Substitutions in a minibinder against CysO-cysteine peptidase

The target is bacterial CysO-cysteine peptidase: MIYIYKLQYEKILKQARNEFPNECCGYLGGLDSGKDIFIKKIYSLTNTDHSSDHFSMDPAEQFRAVKLMRSEKFNMIGNYHSHPYSPSRPSEEDKRLAFDDKILYGILSLEKEKPVFNLFKIDKNKNVEKLEYKIV

The starting binder is: SELEREFARIASERLREVARAEPAKDAAELRGRYQAVLAELEPVARRMTAGERERQAARSIALVRRLMGPGPAEVFLLEPVPVFDEIDQ

Co-folded model of the target and the binder:
């Protein structure tokens, strides 16, 4: 089962709304006990593309985020980005760029009035699995 | 600095070799190739400051992204941190 702390989910939502109409992005840090995954902290990164339909991360910010995550004893659970104008589903570009089949991919959609956040695994053949999660 | 130039020279050569090699079948195989590169860089990294190591890590991540794309660069991203943390002990 996958759990995300409510305060951390709310930080993703706030970031996405603050950066609208541009995509926001970041990392999901936490603990994987084998049976359960706990997303305990998100690490917001700058979208250097300043775009509503793609994003790029700054390498120095990426390195510092991973270094901080390790110092806090958290593992890289995955990454996330927002879709200001499209559903919470991986686009064809999202699938093409999804290289690692061992991490989770989070997408927060602001397309509708009510936000939609989904977590996905994307395998080597670009098959997408939507994962169940709970906000705690 | 001279150490940063030496790090950059080795990293650039070895990461370009990884990029030119037959594509790795998955992230685990690619990680192994990156770990070999990091092992070769460790002696130079030990002589550098933490600030120098951070700059070269960022530059290497950017290089992998340019050569191989953002996915392989994210696999690379995880490898310098444990190596550099051990140096700081």
């Amino acid at each position: 089962m996958i759990y995300i702390y409510k305060l951390q989910y709310e930080k993703i939502l706030k970031q996405a709304r603050n950066e609208f109409p541009n995509e926001c992005c970041g990392y999901l840090g936490g603990l994987d006990s084998g049976k359960d995954i706990f997303i305990k902290k998100i690490y917001s990164l700058t979208n250097t593309d300043h775009s509503s339909d793609h994003f790029s991360m700054d390498p120095a910010e990426q390195f510092r985020a991973v270094k901080l995550m390790r110092s806090e004893k958290f593992n890289m659970i995955g990454n996330y980005h927002s879709h200001p104008y499209s559903p919470s589903r991986p686009s064809e570009e999202d699938k093409r760029l999804a290289f690692d089949d061992k991490i989770l991919y989070g997408i927060l959609s602001l397309e509708k009035e009510k936000p939609v956040f989904n977590l996905f695994k994307i395998d080597k053949n670009k098959n997408v699995e939507k994962l169940e999660y709970k906000i705690v | 600095s001279e150490l940063e130039r030496e790090f950059a020279r080795i990293a650039s050569e070895r990461l370009r070799e990884v990029a030119r090699a037959e594509p790795a079948k998955d992230a685990a195989e690619l990680r192994g190739r990156y770990q070999a590169v990091l092992a070769e860089l460790e002696p130079v990294a030990r002589r550098m400051t933490a600030g120098e190591r951070e700059r070269q890590a960022a530059r290497s991540i950017a290089l992998v992204r340019r050569l191989m794309g953002p996915g392989p660069a994210e696999v690379f991203l995880l490898e310098p941190v444990p190596v550099f943390d051990e140096i700081d002990q």

All structures here, and all judgments of whether binding rises, falls or holds, are computed rather than measured.

1. Problem: In the starting binder, is changing alanine 58 to valine and glutamate 74 to proline harmful or helpful? Solution: Very harmful, the prediction says. Val58 keeps alanine's contacts with target Pro59 and Ala60 and also reaches Phe63. Pro74, however, gives up hydrogen bonds to target Tyr27 and Asn79 and lies against Phe99. The binder shifts, losing its earlier packing on target Leu97 and Phe99. Proline may distort the binder's fourth helix, though neither substitution is tested alone. The starting design remains the baseline, the best so far and the parent of the next mutant.

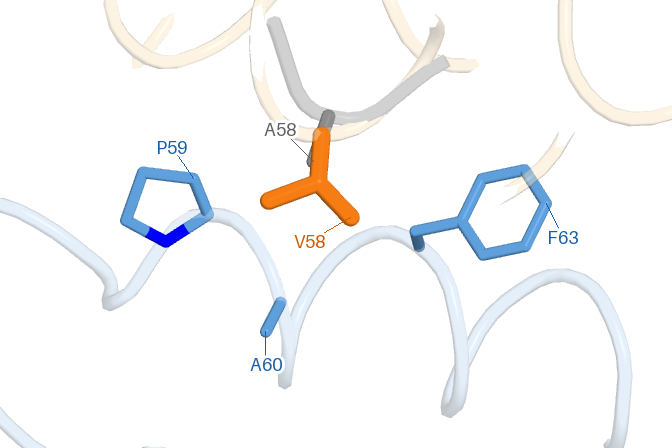
Binder alanine 58 to valine, with the old side chain gray, the new one orange, and target Pro59, Ala60 and Phe63 blue. Each close-up shows one of several predicted models, with close polar atoms joined by dashes; the discussion ignores those that don't recur across predictions.

2. Problem: Does changing binder leucine 78 to isoleucine and aspartate 85 to asparagine reduce affinity? Solution: Yes, predicted affinity drops. Leu78 rests against target Val66 and Met76, whereas Ile78 only grazes Met76. Farther along the fourth helix, Asp85 forms salt bridges with target Lys67 and Arg70, while neutral Asn85 merely touches Lys67. Either looser packing or lost charge pairing could be responsible. The baseline stands.

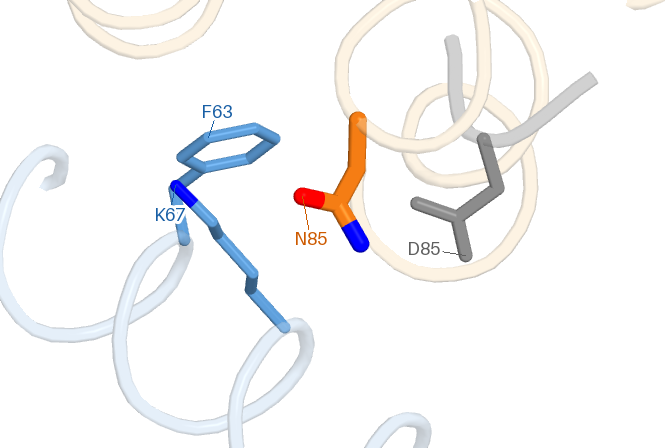
Binder aspartate 85 to asparagine, beside target Phe63 and Lys67.

3. Problem: Does changing binder alanine 27 to glutamate and glutamate 74 to leucine compromise binding relative to the baseline? Solution: Yes, modelled binding suffers badly. Glu27, in the second helix, still meets target Phe99 but brings a negative charge close to Asp100. Leu74 replaces the hydrogen bonds to target Tyr27 and Asn79 with packing on Tyr27. The binder moves, and its Val81 leaves target Phe63 and Val66. Charge repulsion is a plausible cause, although this pair cannot establish it. Neither substitution is kept.

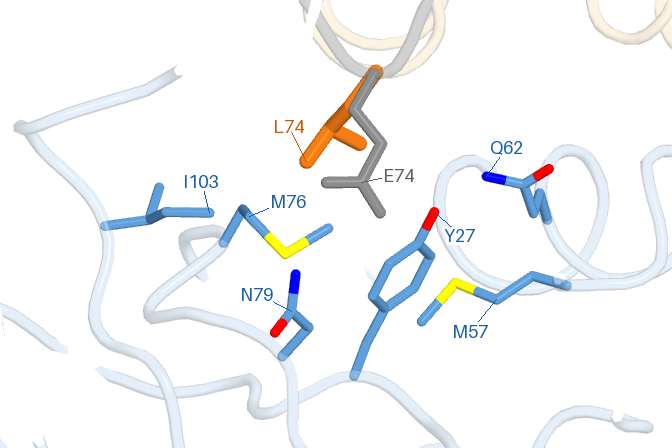
Binder glutamate 74 to leucine, among target residues including Tyr27, Asn79 and Ile103.

4. Problem: Could changing binder leucine 30 to isoleucine and valine 75 to isoleucine weaken the interaction? Solution: Yes, it is expected to. Both original side chains lie against target Phe99. Ile30 scarcely reaches that ring, while Ile75 keeps the contact and extends to target Asp100. Binder Asp85 also loses its salt bridge to target Lys67. The fit around Phe99 may depend on shape as well as hydrophobicity. The baseline is unchanged.

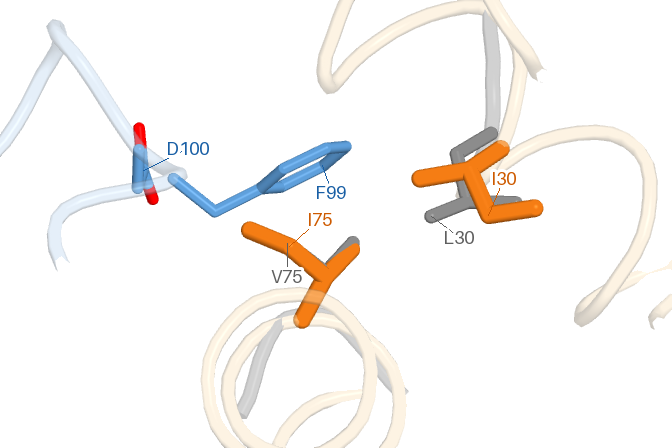
Binder valine 75 to isoleucine and leucine 30 to isoleucine, with target Phe99 and Asp100.

5. Problem: Should a binder with proline 82 to alanine and aspartate 88 to glutamate get priority for making? Solution: Yes, predicted binding rises. Asp88 hardly reaches target Lys67, but glutamate, one carbon longer, forms a salt bridge with it. Ala82, like the proline, only brushes target Arg70, though it may suit the fourth helix better. These possible benefits seem to outweigh binder Leu78 loosening from target Val66 and Met76, and binder Asp85 losing its bridge to Lys67. This mutant becomes the baseline.

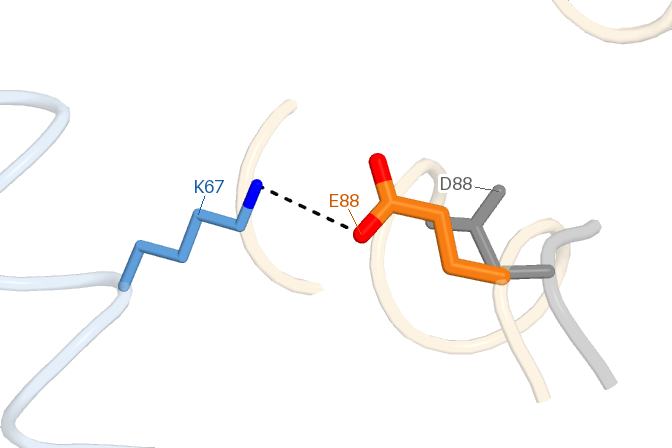
Binder aspartate 88 to glutamate, next to target Lys67.

6. Problem: Is it harmful or helpful to change binder glutamate 54 to tyrosine, leucine 78 to isoleucine, alanine 82 to valine and glutamate 88 to glutamine? Solution: Severely harmful, by prediction. No reliable bound arrangement emerges, so the new contacts are unknown. In the baseline, Glu54 and Glu88 pair with target Arg64 and Lys67, while Leu78 and Ala82 make little contact. Removing acids that face a basic surface may contribute. The baseline is retained.

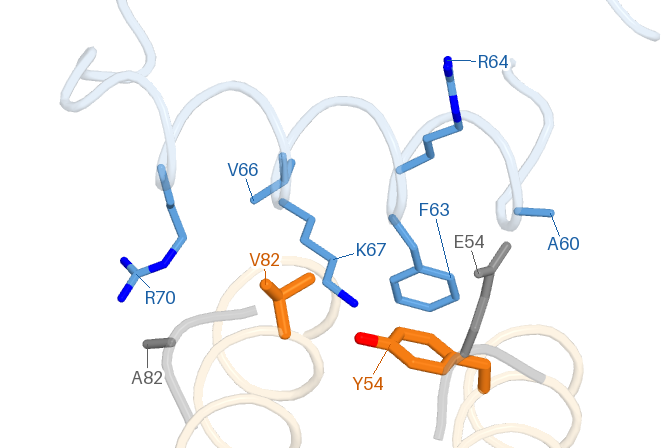
Binder glutamate 54 to tyrosine and alanine 82 to valine, with target Phe63, Arg64, Lys67 and Arg70.

7. Problem: Does affinity fall on changing binder alanine 58 to methionine, arginine 65 to tyrosine, proline 70 to valine and valine 81 to tyrosine? Solution: Yes, computed affinity falls steeply, and the binder cannot be placed with confidence. In the baseline, Arg65 hydrogen-bonds to the backbone of target Met57, Pro70 touches target Leu97, and Ala58 and Val81 sit against the target helix bearing Phe63. Larger side chains might crowd that helix, but no dependable contacts confirm this. The mutant is set aside.

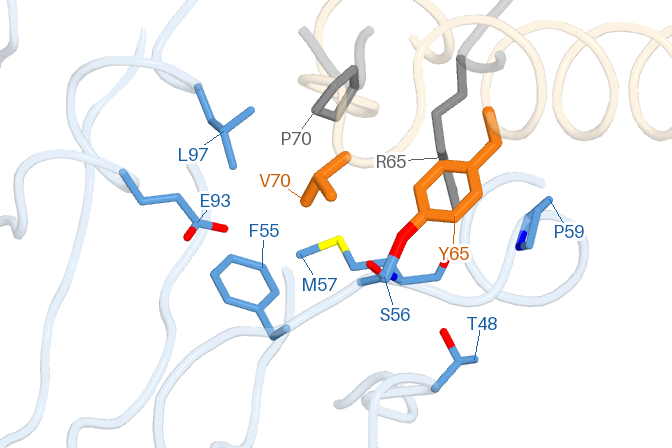
Binder arginine 65 to tyrosine and proline 70 to valine, with target residues including Met57, Pro59 and Leu97.

8. Problem: Is binding compromised by changing binder isoleucine 61 to leucine, alanine 62 to glycine, leucine 77 to tyrosine and leucine 78 to glycine? Solution: Yes, the predicted loss is large. Baseline Ile61 covers target Pro59, and baseline Leu77 fits against target Gln62 and Val66; the other changed positions make only glancing contact. The mutant's placement is too uncertain to compare. Glycines may destabilize the third and fourth helices, and tyrosine may be too bulky. Nothing carries forward.

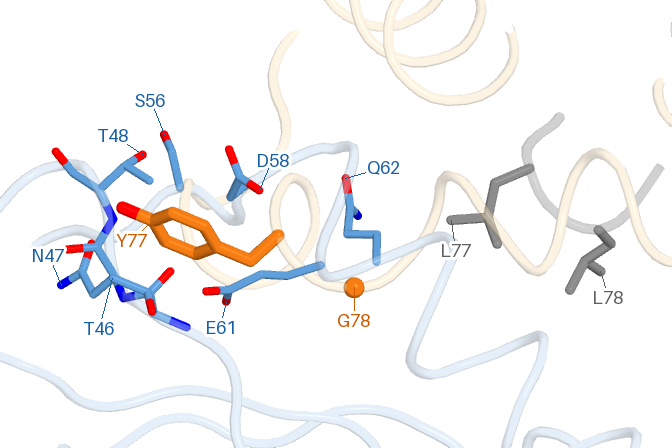
Binder leucine 77 to tyrosine and leucine 78 to glycine, with target residues including Asp58, Glu61 and Gln62.

9. Problem: Could changing binder alanine 57 to lysine and glycine 71 to tyrosine weaken the interaction? Solution: Yes, it is predicted to weaken greatly. Ala57 sits against target Phe63, and Gly71 skims target Leu97 and Phe99. A long charged chain and a large ring may not fit where such small residues sit, but without a trustworthy complex this remains a guess. The baseline holds.

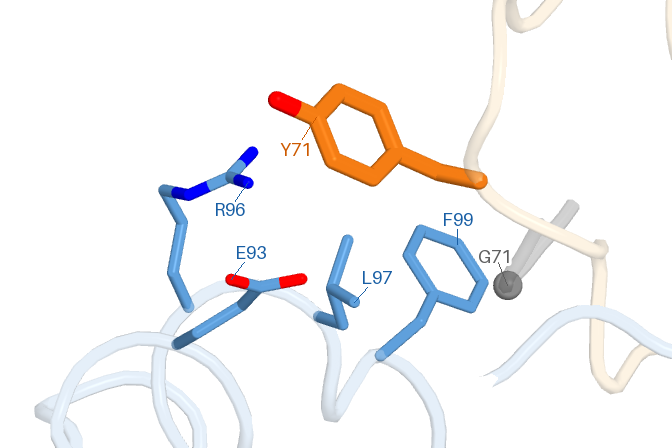
Binder glycine 71 to tyrosine, with target Glu93, Arg96, Leu97 and Phe99.

10. Problem: Does a binder with alanine 58 to arginine and valine 81 to tyrosine deserve priority? Solution: No, expected binding falls sharply. Arg58 leaves target Pro59 and Ala60 for Phe63 and puts its positive charge near Arg64, which loses its salt bridge to binder Glu54. Val81 nestles among target Phe63, Val66, Lys67 and Arg70, whereas Tyr81 retains only Arg70. Repulsion and poor fit probably outweigh the new salt bridges that appear elsewhere. The baseline stays.

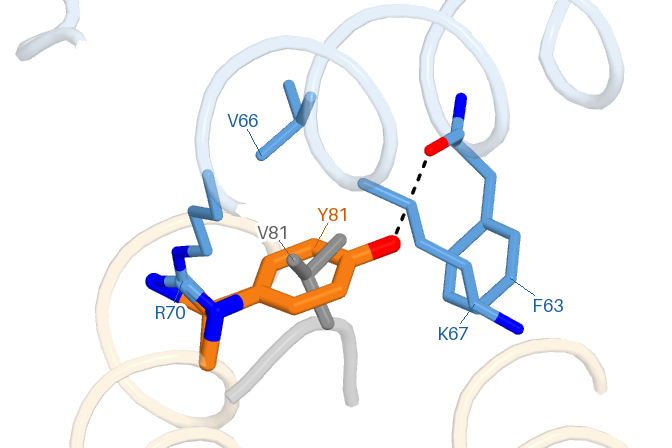
Binder valine 81 to tyrosine, with target Phe63, Val66, Lys67 and Arg70.

11. Problem: Does changing binder proline 70 to leucine and aspartate 85 to threonine help or harm? Solution: It does great harm to modelled binding. Position 70 moves from target Leu97 to Phe99, and Thr85 touches target Phe63 in place of the salt bridge to Arg70. The binder settles differently, and its Glu74 loses the hydrogen bond to target Tyr27. The original residues may help position the fourth helix, and both are retained.

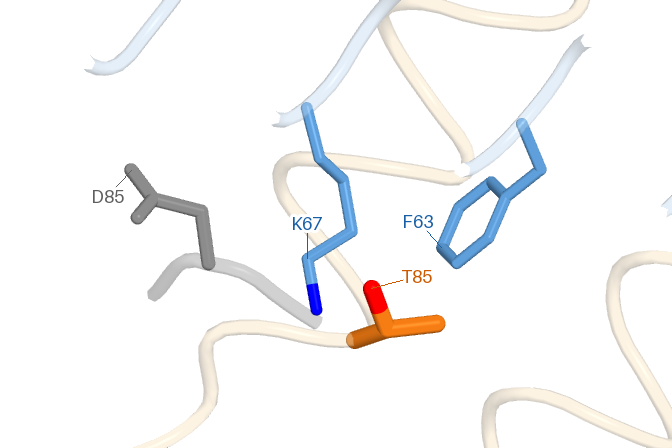
Binder aspartate 85 to threonine, near target Phe63 and Lys67.

12. Problem: Is affinity reduced by changing binder lysine 25 to proline, arginine 65 to lysine, proline 72 to glutamine and glutamate 74 to leucine? Solution: No, predicted affinity stays about the same. Lys65 preserves the hydrogen bond to the backbone of target Met57 and exchanges packing on Pro59 for a hydrogen bond to Gln62. Gln72 still meets target Phe99, and loop position 25 remains marginal. Leu74 loses glutamate's hydrogen bonds but stays against target Tyr27. Its tolerance here casts suspicion on Glu27 in mutant 3, although effects could be cancelling. The baseline is not replaced.

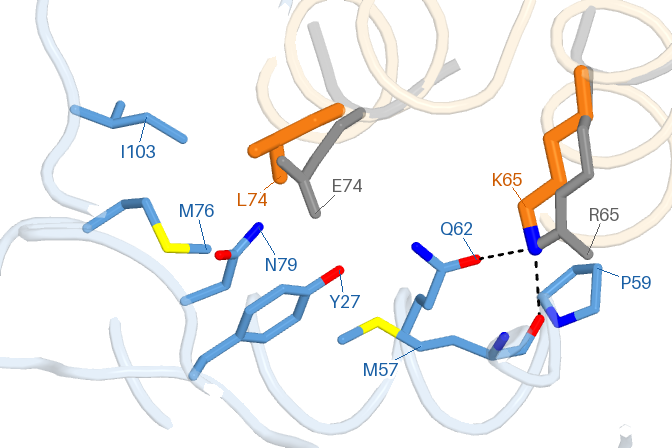
Binder glutamate 74 to leucine and arginine 65 to lysine, with target residues including Tyr27, Met57 and Gln62.

13. Problem: Does changing binder alanine 58 to isoleucine, leucine 63 to lysine, leucine 78 to glutamine and proline 80 to leucine compromise binding? Solution: No, computed binding improves. Ile58 keeps target Pro59 and Ala60 and adds Phe63, which binder Ile61 now also reaches. Gln78 lies against target Met76, where leucine only grazed Val66. Binder Lys63 and Leu80 make no lasting target contact, though removing proline may steady the fourth helix. Fuller hydrophobic packing could help, but Val58 makes the same contacts in mutant 1, so the accompanying substitutions probably matter. This mutant is the new baseline.

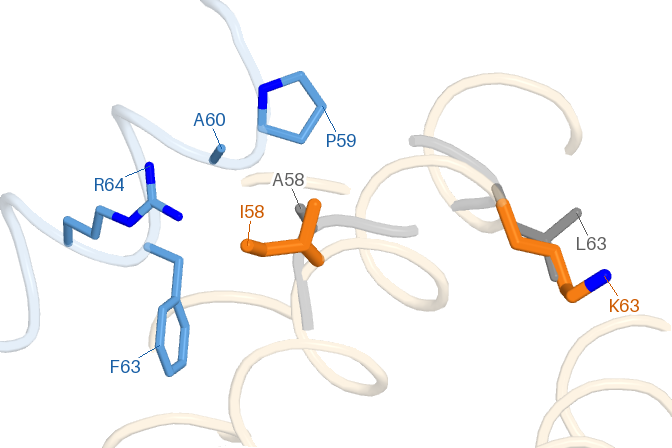
Binder alanine 58 to isoleucine and leucine 63 to lysine, with target Pro59, Ala60, Phe63 and Arg64.

14. Problem: Might changing binder glutamate 74 to leucine and glutamine 78 to leucine weaken the interaction? Solution: Unlikely; it is predicted to strengthen it. Leu74 gives up a hydrogen bond to target Tyr27 but packs against both that ring and Ile103. The restored Leu78 touches target Val66 as well as Met76. This largely nonpolar patch appears to suit the leucine pair, even though binder Arg31 loses a salt bridge to target Asp100. Both substitutions join the baseline.

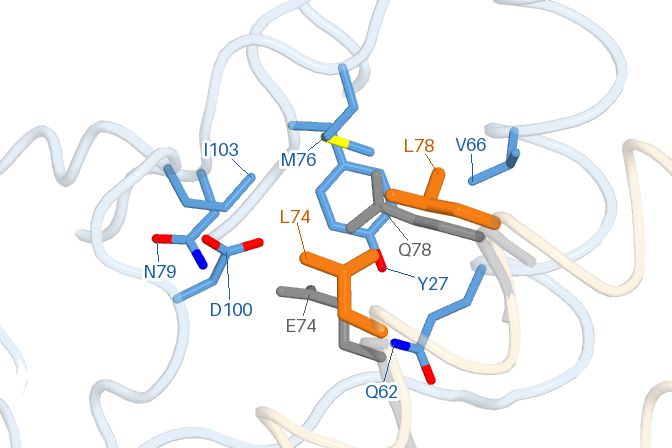
Binder glutamate 74 to leucine and glutamine 78 to leucine, with target Tyr27, Val66, Met76 and Ile103.

15. Problem: Should priority go to a binder with glutamate 54 to aspartate, proline 72 to phenylalanine, leucine 74 to isoleucine and leucine 77 to arginine? Solution: No, predicted binding is far weaker, and no convincing complex forms. Baseline Leu77 lies against target Gln62, Phe63 and Val66, where a charge may be costly to bury. The other substitutions could disturb contacts with target Arg64, Phe99 and Tyr27, so the cause is unresolved. The baseline is kept.

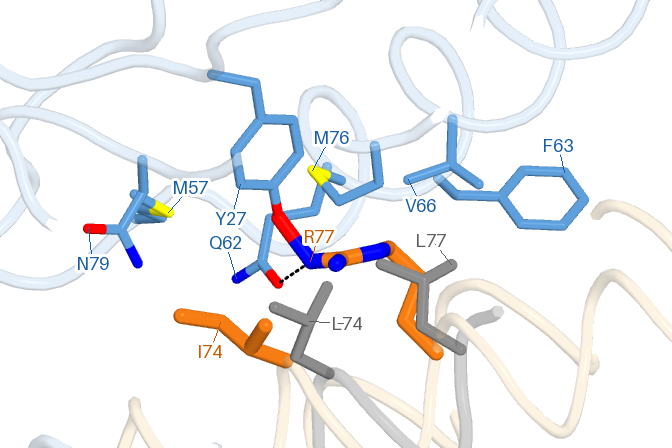
Binder leucine 77 to arginine and leucine 74 to isoleucine, with target Tyr27, Gln62, Phe63 and Val66.

16. Problem: Is changing binder alanine 27 to glutamate and alanine 57 to leucine harmful or helpful? Solution: Harmful, according to the prediction. Ala27 fits against target Phe99 and Asp100; glutamate loses that packing and again puts like charges together. Leu57 keeps alanine's contact with target Phe63, but binder Phe84 loses its own. Repulsion from Asp100 would fit mutant 3 too, although crowding at Phe63 may contribute. Neither substitution is adopted.

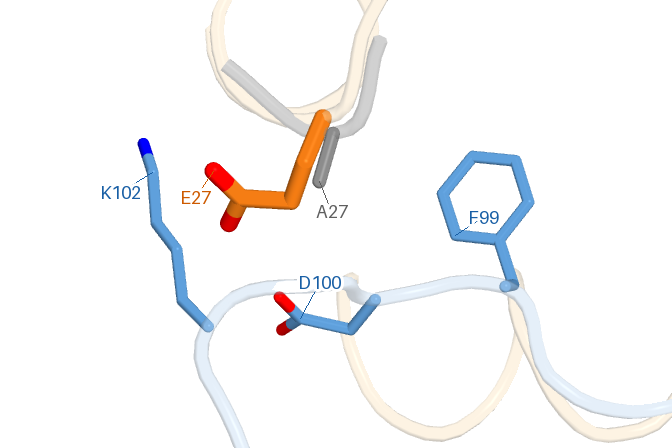
Binder alanine 27 to glutamate, with target Phe99, Asp100 and Lys102.

The best design overall is mutant 14, predicted to bind far better than the start. It carries alanine 58 to isoleucine, leucine 63 to lysine, glutamate 74 to leucine, proline 80 to leucine, proline 82 to alanine and aspartate 88 to glutamate.

Its sequence is: SELEREFARIASERLREVARAEPAKDAAELRGRYQAVLAELEPVARRMTAGERERQAIRSIAKVRRLMGPGPALVFLLELVAVFDEIEQ

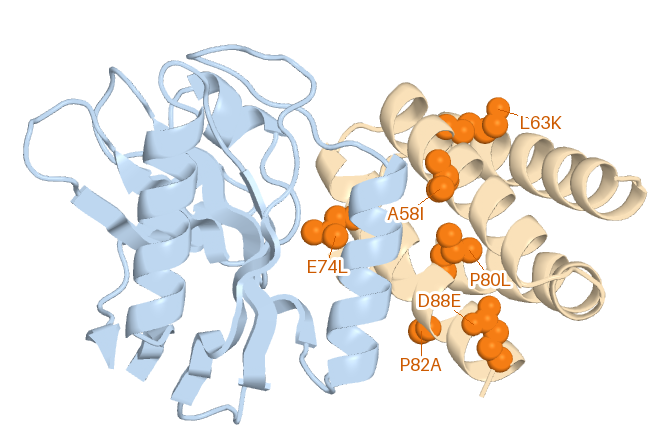
The final complex, with the target pale blue, the binder pale orange, and side chains that differ from the start as orange spheres.

Because substitutions always come in groups here, preferences at single positions are inferences. The predictions favor a nonpolar center: binder Ala57, Ile58, Ile61, Leu77, Val81 and Phe84 cover the target helix around Pro59, Phe63 and Val66, while binder Leu74 and Leu78 reach target Tyr27, Ile103 and Met76. Binder Ala27, Leu30, Pro72 and Val75 surround target Phe99, with binder Pro70 on nearby Leu97. At the edges, the predictions favor acids at binder positions 54, 85 and 88, facing target Arg64, Lys67 and Arg70, and a long hydrogen-bond donor at binder position 65 for the backbone of target Met57.

They disfavor binders that neutralize those acids, put an acid at 27 near target Asp100, or put a base at 58 near target Arg64. Also suspect are bulky replacements at binder positions 57, 71 and 81, a charge or large ring at 77, and new glycines or prolines within the contacting helices.